Substitutions in a minibinder against actin-related protein 2/3 complex subunit 3

The target was actin-related protein 2/3 complex subunit 3 from Entamoeba histolytica.

Target sequence: MTTIAKQDKIFMKRSGAYHSELDKDIVQKAGNFPLMQFKTKVKVNPKFLLKGDDMDIVDEAITYYKANVFYKNFDMSICEADKLLVYLIFYIQSLLLKFNGRTKVECDKMAYSLAIENFALPGDGKFCLGGIVEPLKASEKEVVRQYMTAIRNETGLRLTQAVFKNDPTKCDKWWMCFNKRKFLNKTI

Starting minibinder, the first reference: ESPLERAIRENKITILLFKGIIRELEAEIEHAGGASPDQAEDLEMLQHFLREIQKELVEVQAELAAEQ

In silico complex, binder last:
């Protein structure tokens, strides 16, 4: 059975959203939150750099965003990488909300500002995966903040490339059609 | 796995995802006895995405065949 045929059978039988295939890229965990390698030119600890052109967790989040946001439930127990995948889906949702009616230059600036803001970490009351992801130990907070800043920044860079692929002055309507859609009523 | 082979696999996965969503949405519409305006808009959007990814799959498959 080929890899493609095996994946087809799994999706048909489970009838659900796309789940990450990238547990192999997890190189560190903070509690149960996975810190995964990804491709980037953004400054990050070298252990988190994924070399080459293989699909990474940011690619998964963007590639399958348009399908995953239609699902009402998401079972994060299938693999460990799903916690980061779902986090990035929520982050993409927040970016698309801010991109509406703006140019690529404006969106690049907004995405960078959002990436470096004082965002919630696991354990903060406003963290989007509270109840699923464990609070961080004090010793973990700086590493996780630096990691999340970097992967948020990279996600924003790739998302603006996708949204403005054909016209740098106008958001693609087939991305902006999602700006009112909310991912998950929680079933985490 | 080459870049083109990966693109084909990703497109096939995406096609299966959209077909599954459409199937479930159509069942909800039938059970309710008709589509709400939001459901009709979602179905149109999903059918658009499915057609576009199917077209892309054909194009990538042709590109791979030309390389071989």
């Amino acid at each position: 059975m080929t890899t493609i045929a095996k994946q087809d059978k799994i999706f048909m039988k489970r009838s659900g959203a796309y789940h990450s295939e990238l547990d192999k890229d997890i190189v560190q965990k903070a509690g149960n939150f996975p810190l995964m390698q990804f491709k980037t030119k953004v400054k990050v600890n070298p252990k988190f750099l994924l070399k080459g052109d293989d699909m990474d967790i940011v690619d998964e989040a963007i590639t399958y965003y348009k399908a995953n946001v239609f699902y009402k439930n998401f079972d994060m127990s299938i693999c460990e990488a799903d916690k980061l995948l779902v986090y990035l889906i929520f982050y993409i949702q927040s970016l698309l909300l801010k991109f509406n009616g703006r140019t690529k230059v404006e969106c690049d600036k907004m995405a960078y500002s959002l990436a470096i803001e004082n965002f919630a970490l696991p354990g903060d009351g406003k963290f989007c995966l509270g109840g699923i992801v464990e609070p961080l130990k004090a010793s973990e907070k700086e590493v996780v903040r630096q990691y999340m800043t970097a992967i948020r920044n990279e996600t924003g860079l790739r998302l603006t490339q996708a949204v403005f692929k054909n016209d740098p002055t106008k958001c693609d309507k087939w991305w902006m059609c999602f700006n009112k859609r909310k991912f998950l009523n929680k079933t985490i | 796995e080459s870049p083109l082979e990966r693109a084909i696999r990703e497109n096939k996965i995406t096609i299966l995802l959209f077909k599954g969503i459409i199937r479930e949405l159509e069942a909800e519409i039938e059970h309710a006895g008709g589509a709400s305006p939001d459901q009709a808009e979602d179905l149109e959007m999903l059918q658009h995405f499915l057609r576009e990814i199917q077209k892309e799959l054909v194009e990538v498959q042709a590109e791979l065949a030309a390389e071989q």

All structures and outcomes described here were predicted by computation, and none was measured experimentally.

1. The L16K mutant was predicted to keep the affinity of the reference. Leu16, on the binder's first helix, had no stable partner, whereas lysine formed a salt bridge with target Asp8. Such a pair may gain little when water competes for both charges, and the substitution was not retained.

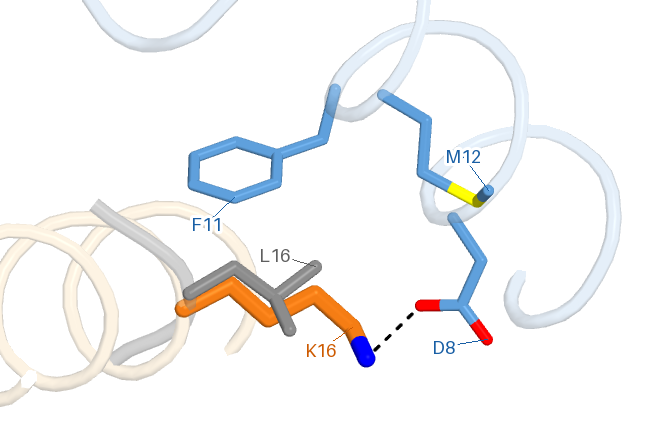
L16K, with the old side chain in gray, the new one in orange, and target Asp8, Phe11 and Met12 in blue. The close-ups each come from a single predicted structure, whose polar contacts are dashed; a bond that most other predictions lack is treated as absent in the text.

2. R6L, when placed in the reference, left modelled binding where it was. On the first helix, Arg6 had hydrogen-bonded to the backbone of target Asp53 and paired with Asp54; leucine instead lay against target Met55. Nonpolar contact may have offset the lost polar bonds. The reference was unchanged.

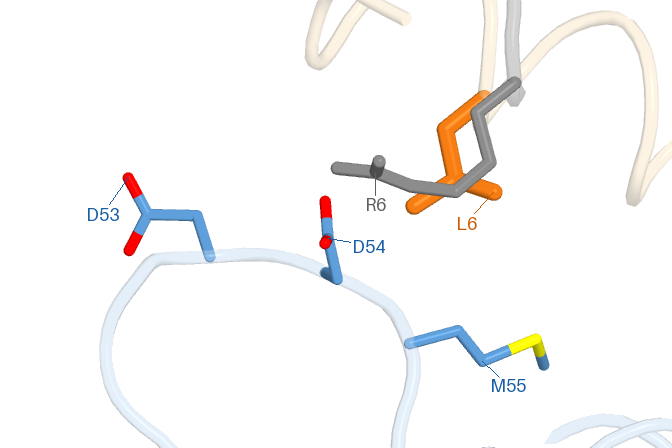
R6L beside target Asp53, Asp54 and Met55.

3. The computed grip of the I13V+F49Y mutant neither tightened nor loosened. On the first helix, Val13 kept target Phe11 and Tyr64 but exchanged Tyr18 for Met12. On the second, Tyr49 preserved the packing against target Lys66, Trp174 and Phe178 and added a hydrogen bond to Lys66. This conservative pair appeared tolerated but was not carried forward.

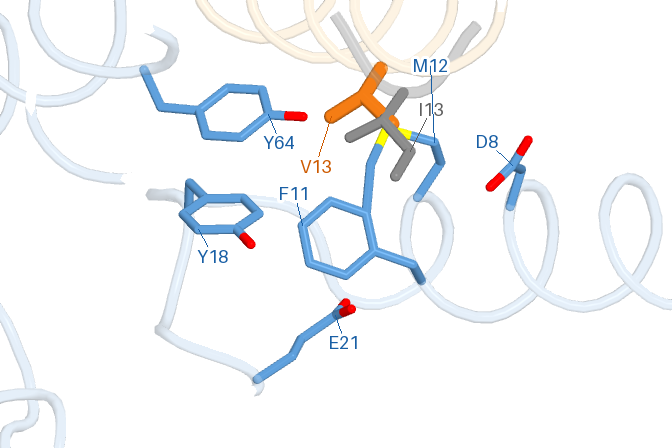
I13V among target Phe11, Met12, Tyr18 and Tyr64.

4. Examined in silico, L16H looked like a slight improvement. Where leucine had made no lasting contact, histidine rested against target Phe11 and Met12 and hydrogen-bonded to the backbone of Arg14. A ring able both to pack and to bond plausibly suited this partly polar site. The mutant became the reference.

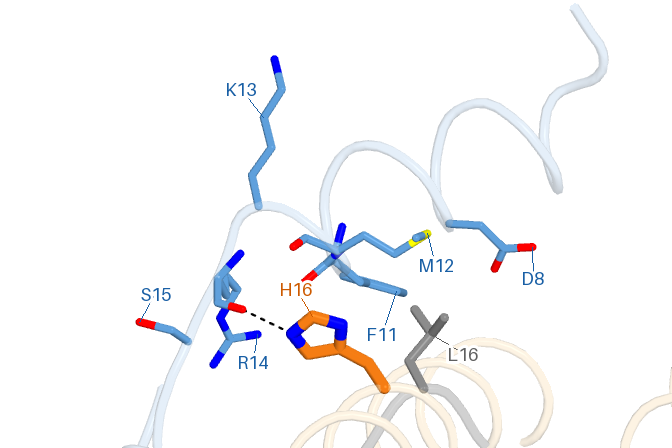
L16H with target Phe11, Met12 and Arg14.

5. F49H made for a slightly worse predicted binder. Histidine kept the contacts with target Lys66, Trp174 and Phe178, adding hydrogen bonds to Lys66 and the Trp174 backbone. These apparently did not repay the placement of a smaller, more polar ring among hydrophobic groups, and the binder kept Phe49.

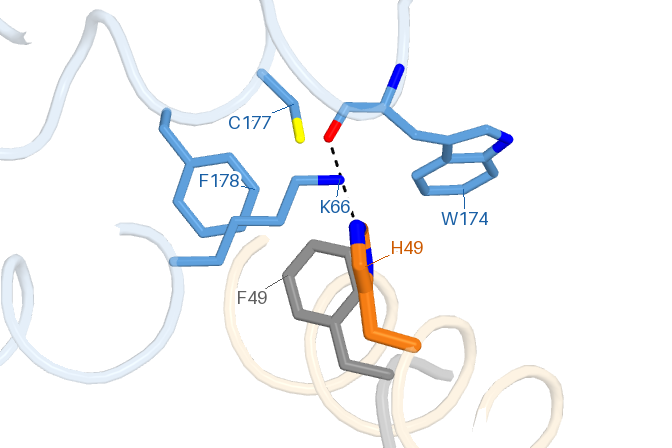
F49H against target Lys66, Trp174 and Phe178.

6. The H16A mutant was expected to match the affinity of the reference. Alanine only grazed target Phe11 and Arg14, giving up the histidine's packing and hydrogen bond, while binder Arg6 gained contacts elsewhere. This suggested that the histidine's specific interactions were worth little, although His16 stayed in the reference.

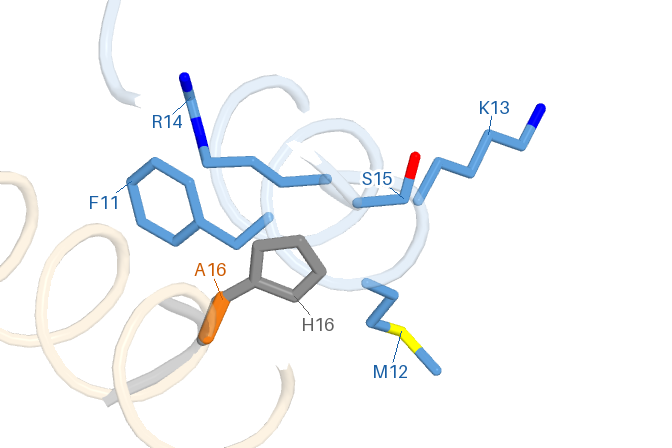
H16A near target Phe11, Met12 and Arg14.

7. Introducing I13Y shifted predicted binding unfavorably. Binder Ile13 had sat against target Phe11, Tyr18 and Tyr64; tyrosine lost Tyr64, and binder Arg6 lost its hydrogen bond to the target backbone. The long, rigid ring probably fitted this aromatic cluster less well than a compact branched chain, and it was set aside.

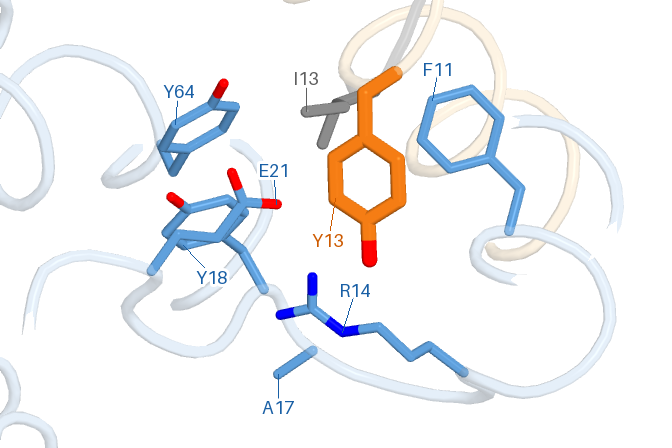
I13Y among target Phe11, Tyr18 and Tyr64.

8. The modelled hold of the H48W mutant loosened. His48, on the binder's second helix, had both packed against and hydrogen-bonded to target Trp174, whereas tryptophan only packed. Binder Phe49 also lost contact with target Lys66. The missing bond or the added bulk may have been responsible, and histidine was retained.

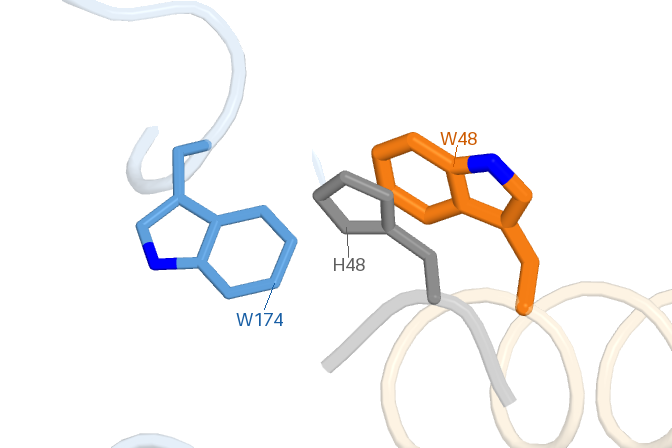
H48W beside target Trp174.

9. By computation, F49D appeared to be a severe setback. No reliable bound arrangement was obtained, so its contacts could not be described. A short, charged carboxylate was presumably a poor replacement for the ring that had covered target Trp174 and Phe178. The reference stood.

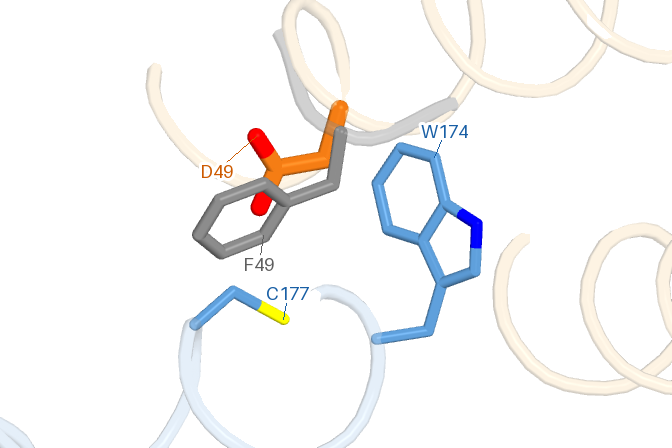
F49D, with the old binder laid onto the new pose, near target Trp174 and Cys177.

10. K12I yielded a binder of essentially unchanged predicted strength. Lys12, on the first helix, had merely brushed target Asp8, while isoleucine reached target Ile4 and Met12. The added nonpolar contacts brought no evident benefit, perhaps because this patch was peripheral, and the substitution was dropped.

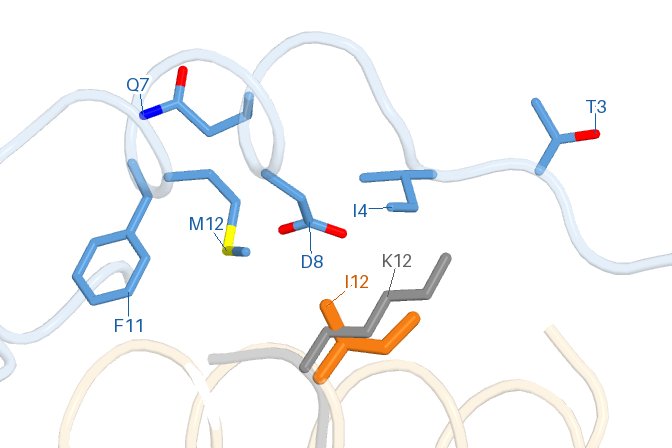
K12I with target Ile4, Asp8 and Met12.

11. The I13W+T14W mutant was predicted to lose much of its affinity. In the reference, Ile13 had occupied the target's aromatic cluster and its neighbor Thr14 had lightly touched target Tyr64. The mutant could not be placed with confidence and was discarded. Two adjacent indoles may have crowded the site, but their effects were not separable.

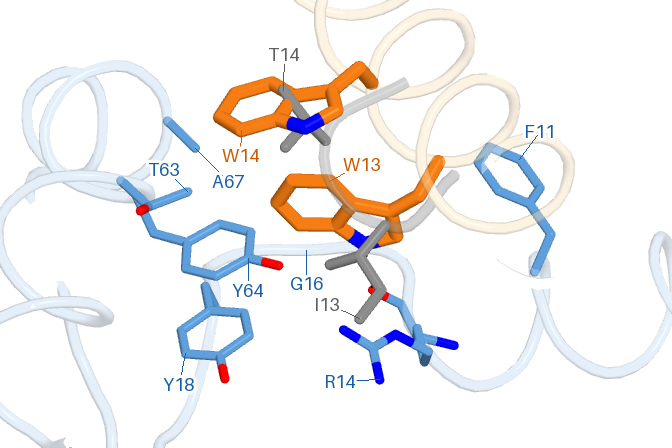
I13W+T14W near target Phe11, Tyr18 and Tyr64.

12. H16V+F49N, when placed in the reference, shifted computed binding sharply for the worse. Binder Val16 lay against target Ile10 and Arg14 without the histidine's hydrogen bond, and Asn49 kept only target Phe178, losing Lys66 and Trp174. Earlier mutants made the loss of the Phe49 ring the likelier cause, though this pair did not isolate it. Neither substitution was kept.

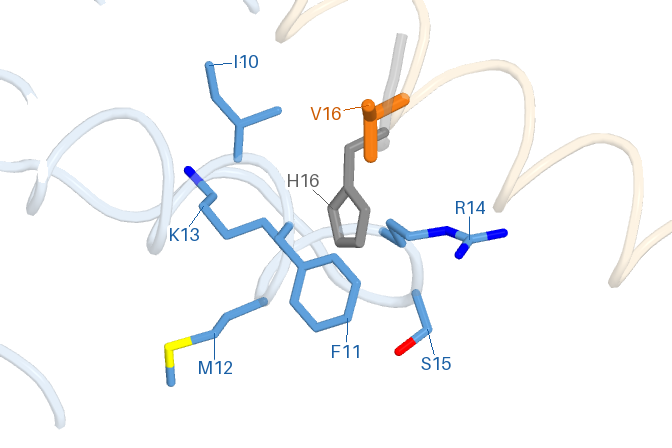
H16V beside target Ile10, Phe11, Met12 and Arg14.

13. The predicted grip of the M45I mutant slackened slightly. Met45, on the binder's second helix, had spanned target Phe70, Trp174, Cys177 and Phe178, but isoleucine reached only the last two. Binder His48 also lost its hydrogen bond. Methionine's longer, flexible chain seemed better suited to this broad hydrophobic patch and was retained.

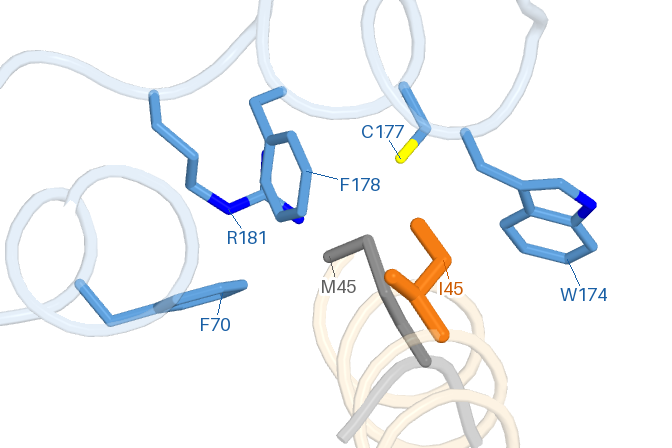
M45I against target Phe70, Trp174, Cys177 and Phe178.

14. Assessed in silico, I21E looked like a slight step down. Ile21, on the first helix, had contacted target Ala67, Phe70 and Tyr71. Glutamate kept both rings, and its backbone hydrogen-bonded to Tyr71, but it lost Ala67. A charge on this largely nonpolar surface probably carried a small cost, and isoleucine remained.

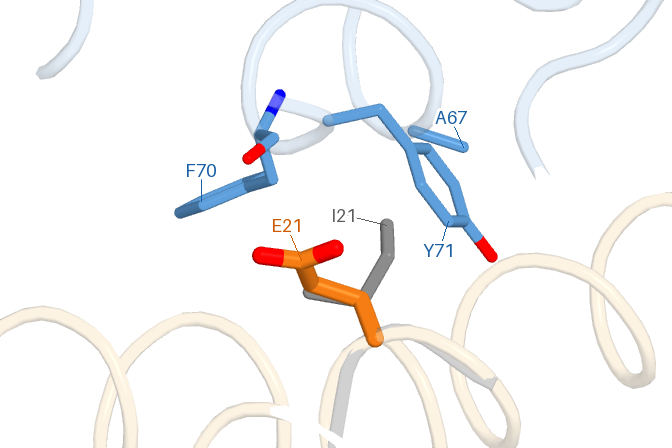
I21E with target Ala67, Phe70 and Tyr71.

15. T14L+L17Q made for a better predicted binder. On the first helix, Leu14 packed against target Tyr64, which threonine had scarcely reached. Binder Gln17 kept target Ala67 and hydrogen-bonded to Asn68, giving up Ala17, Tyr18 and a bond from its own backbone to Tyr71. Fuller cover of an aromatic ring and a pairing of amides could each have helped, but neither substitution was tested alone. This mutant became the reference.

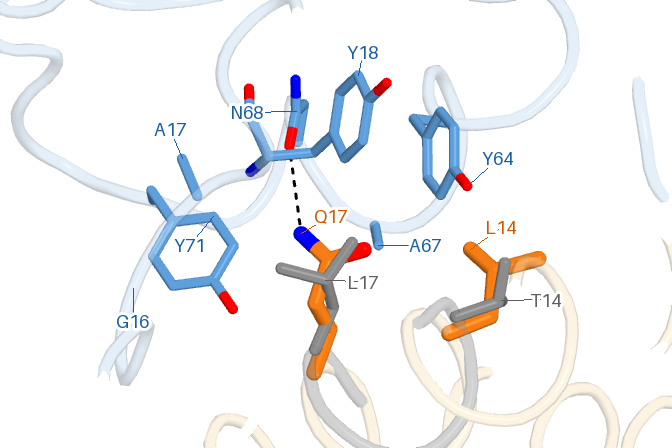
T14L+L17Q among target Tyr18, Tyr64, Ala67 and Asn68.

16. The H48G+F49I mutant was computed to suffer a large loss of affinity. Binder Gly48 hardly met target Trp174, forfeiting the histidine's packing and hydrogen bond. Ile49 kept target Trp174 and Phe178 but traded Lys66 for Phe70 and Cys177. Removing both rings may have weakened the fit, and glycine may also have destabilized the helix. The pair was rejected.

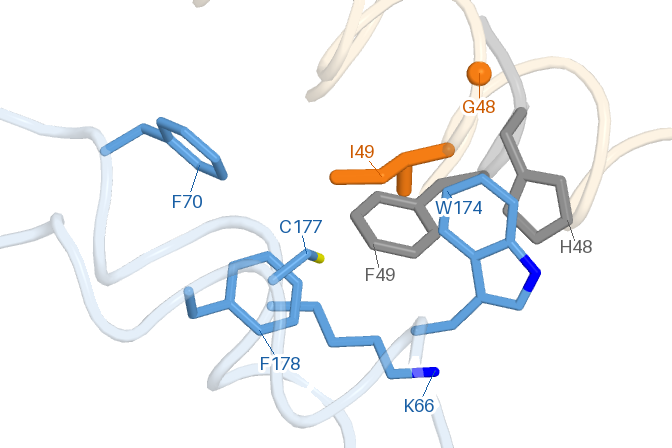
H48G+F49I beside target Lys66, Phe70, Trp174 and Phe178.

17. E10S, introduced into the reference, shifted modelled binding slightly for the better. Glu10, on the first helix, had leaned on target Met55, whereas serine hydrogen-bonded to target Tyr64. A small neutral hydroxyl may have suited the tyrosine's edge while removing a charge near the target's acidic loop. The substitution was carried into the reference.

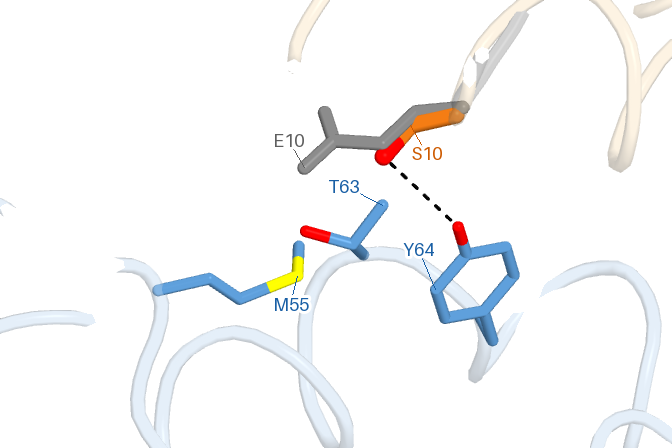
E10S near target Met55, Thr63 and Tyr64.

18. The predicted hold of the I21H mutant was neither firmer nor weaker. Histidine preserved the packing against target Phe70 and Tyr71 and replaced the Ala67 contact with a hydrogen bond to its backbone. Binder His16 gained bonds to target Asp8, while binder Met45 lost target Phe70 and Trp174. These changes may have cancelled, and the reference was kept.

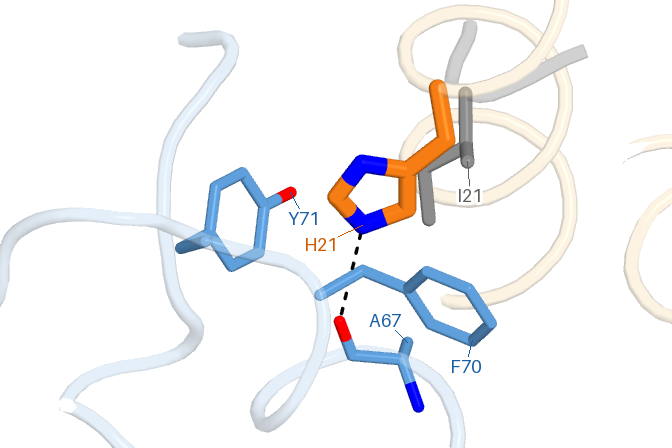
I21H against target Ala67, Phe70 and Tyr71.

The best design overall was mutant 17, which carried E10S+T14L+L16H+L17Q. It was predicted to bind far better than the starting design, and its interface was modelled with confidence.

Final sequence: ESPLERAIRSNKILIHQFKGIIRELEAEIEHAGGASPDQAEDLEMLQHFLREIQKELVEVQAELAAEQ

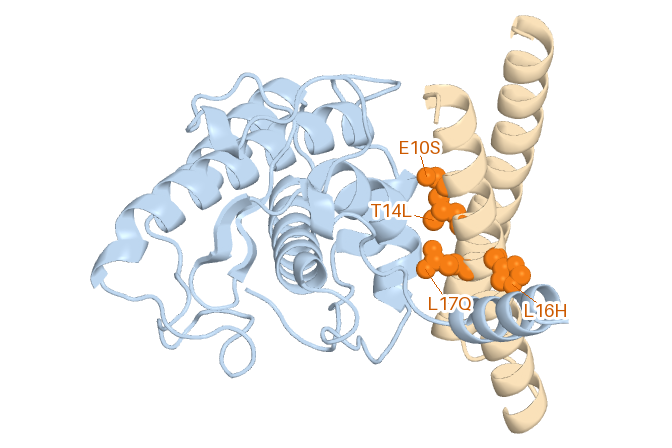
The whole final complex, with the target in pale blue, the binder in pale orange and side chains that differ from the start as orange spheres.

Taken together, the predictions favored a second helix that covered the hydrophobic patch formed by target Phe70, Trp174, Cys177 and Phe178. Binder position 49 called for an aromatic ring, either phenylalanine or tyrosine, the latter tested only alongside I13V. Histidine was preferred at 48, where it bonded to target Trp174, and flexible methionine at 45. Binder Leu46 and Asp42 also met target Phe70, and Asp42 paired with target Arg181, but neither position was varied.

On the first helix, the predictions favored a compact branched residue at 13, an uncharged one at 21, and leucine at 14 together with glutamine at 17, facing target Tyr64 and Asn68. Serine at 10 and histidine at 16 each added a little, although His16 was not among the final interface contacts. Binder Phe18 lay against target Lys66 and Ala67, and binder Arg9 paired with target Glu21, both untested, while positions 6 and 12 accepted nonpolar replacements. The predictions weighed most heavily against aspartate at 49, the double mutants that removed the ring there, and paired tryptophans at 13 and 14. They also plainly disfavored larger rings at 13 or 48 and, more mildly, histidine at 49, isoleucine at 45 and a negative charge at 21.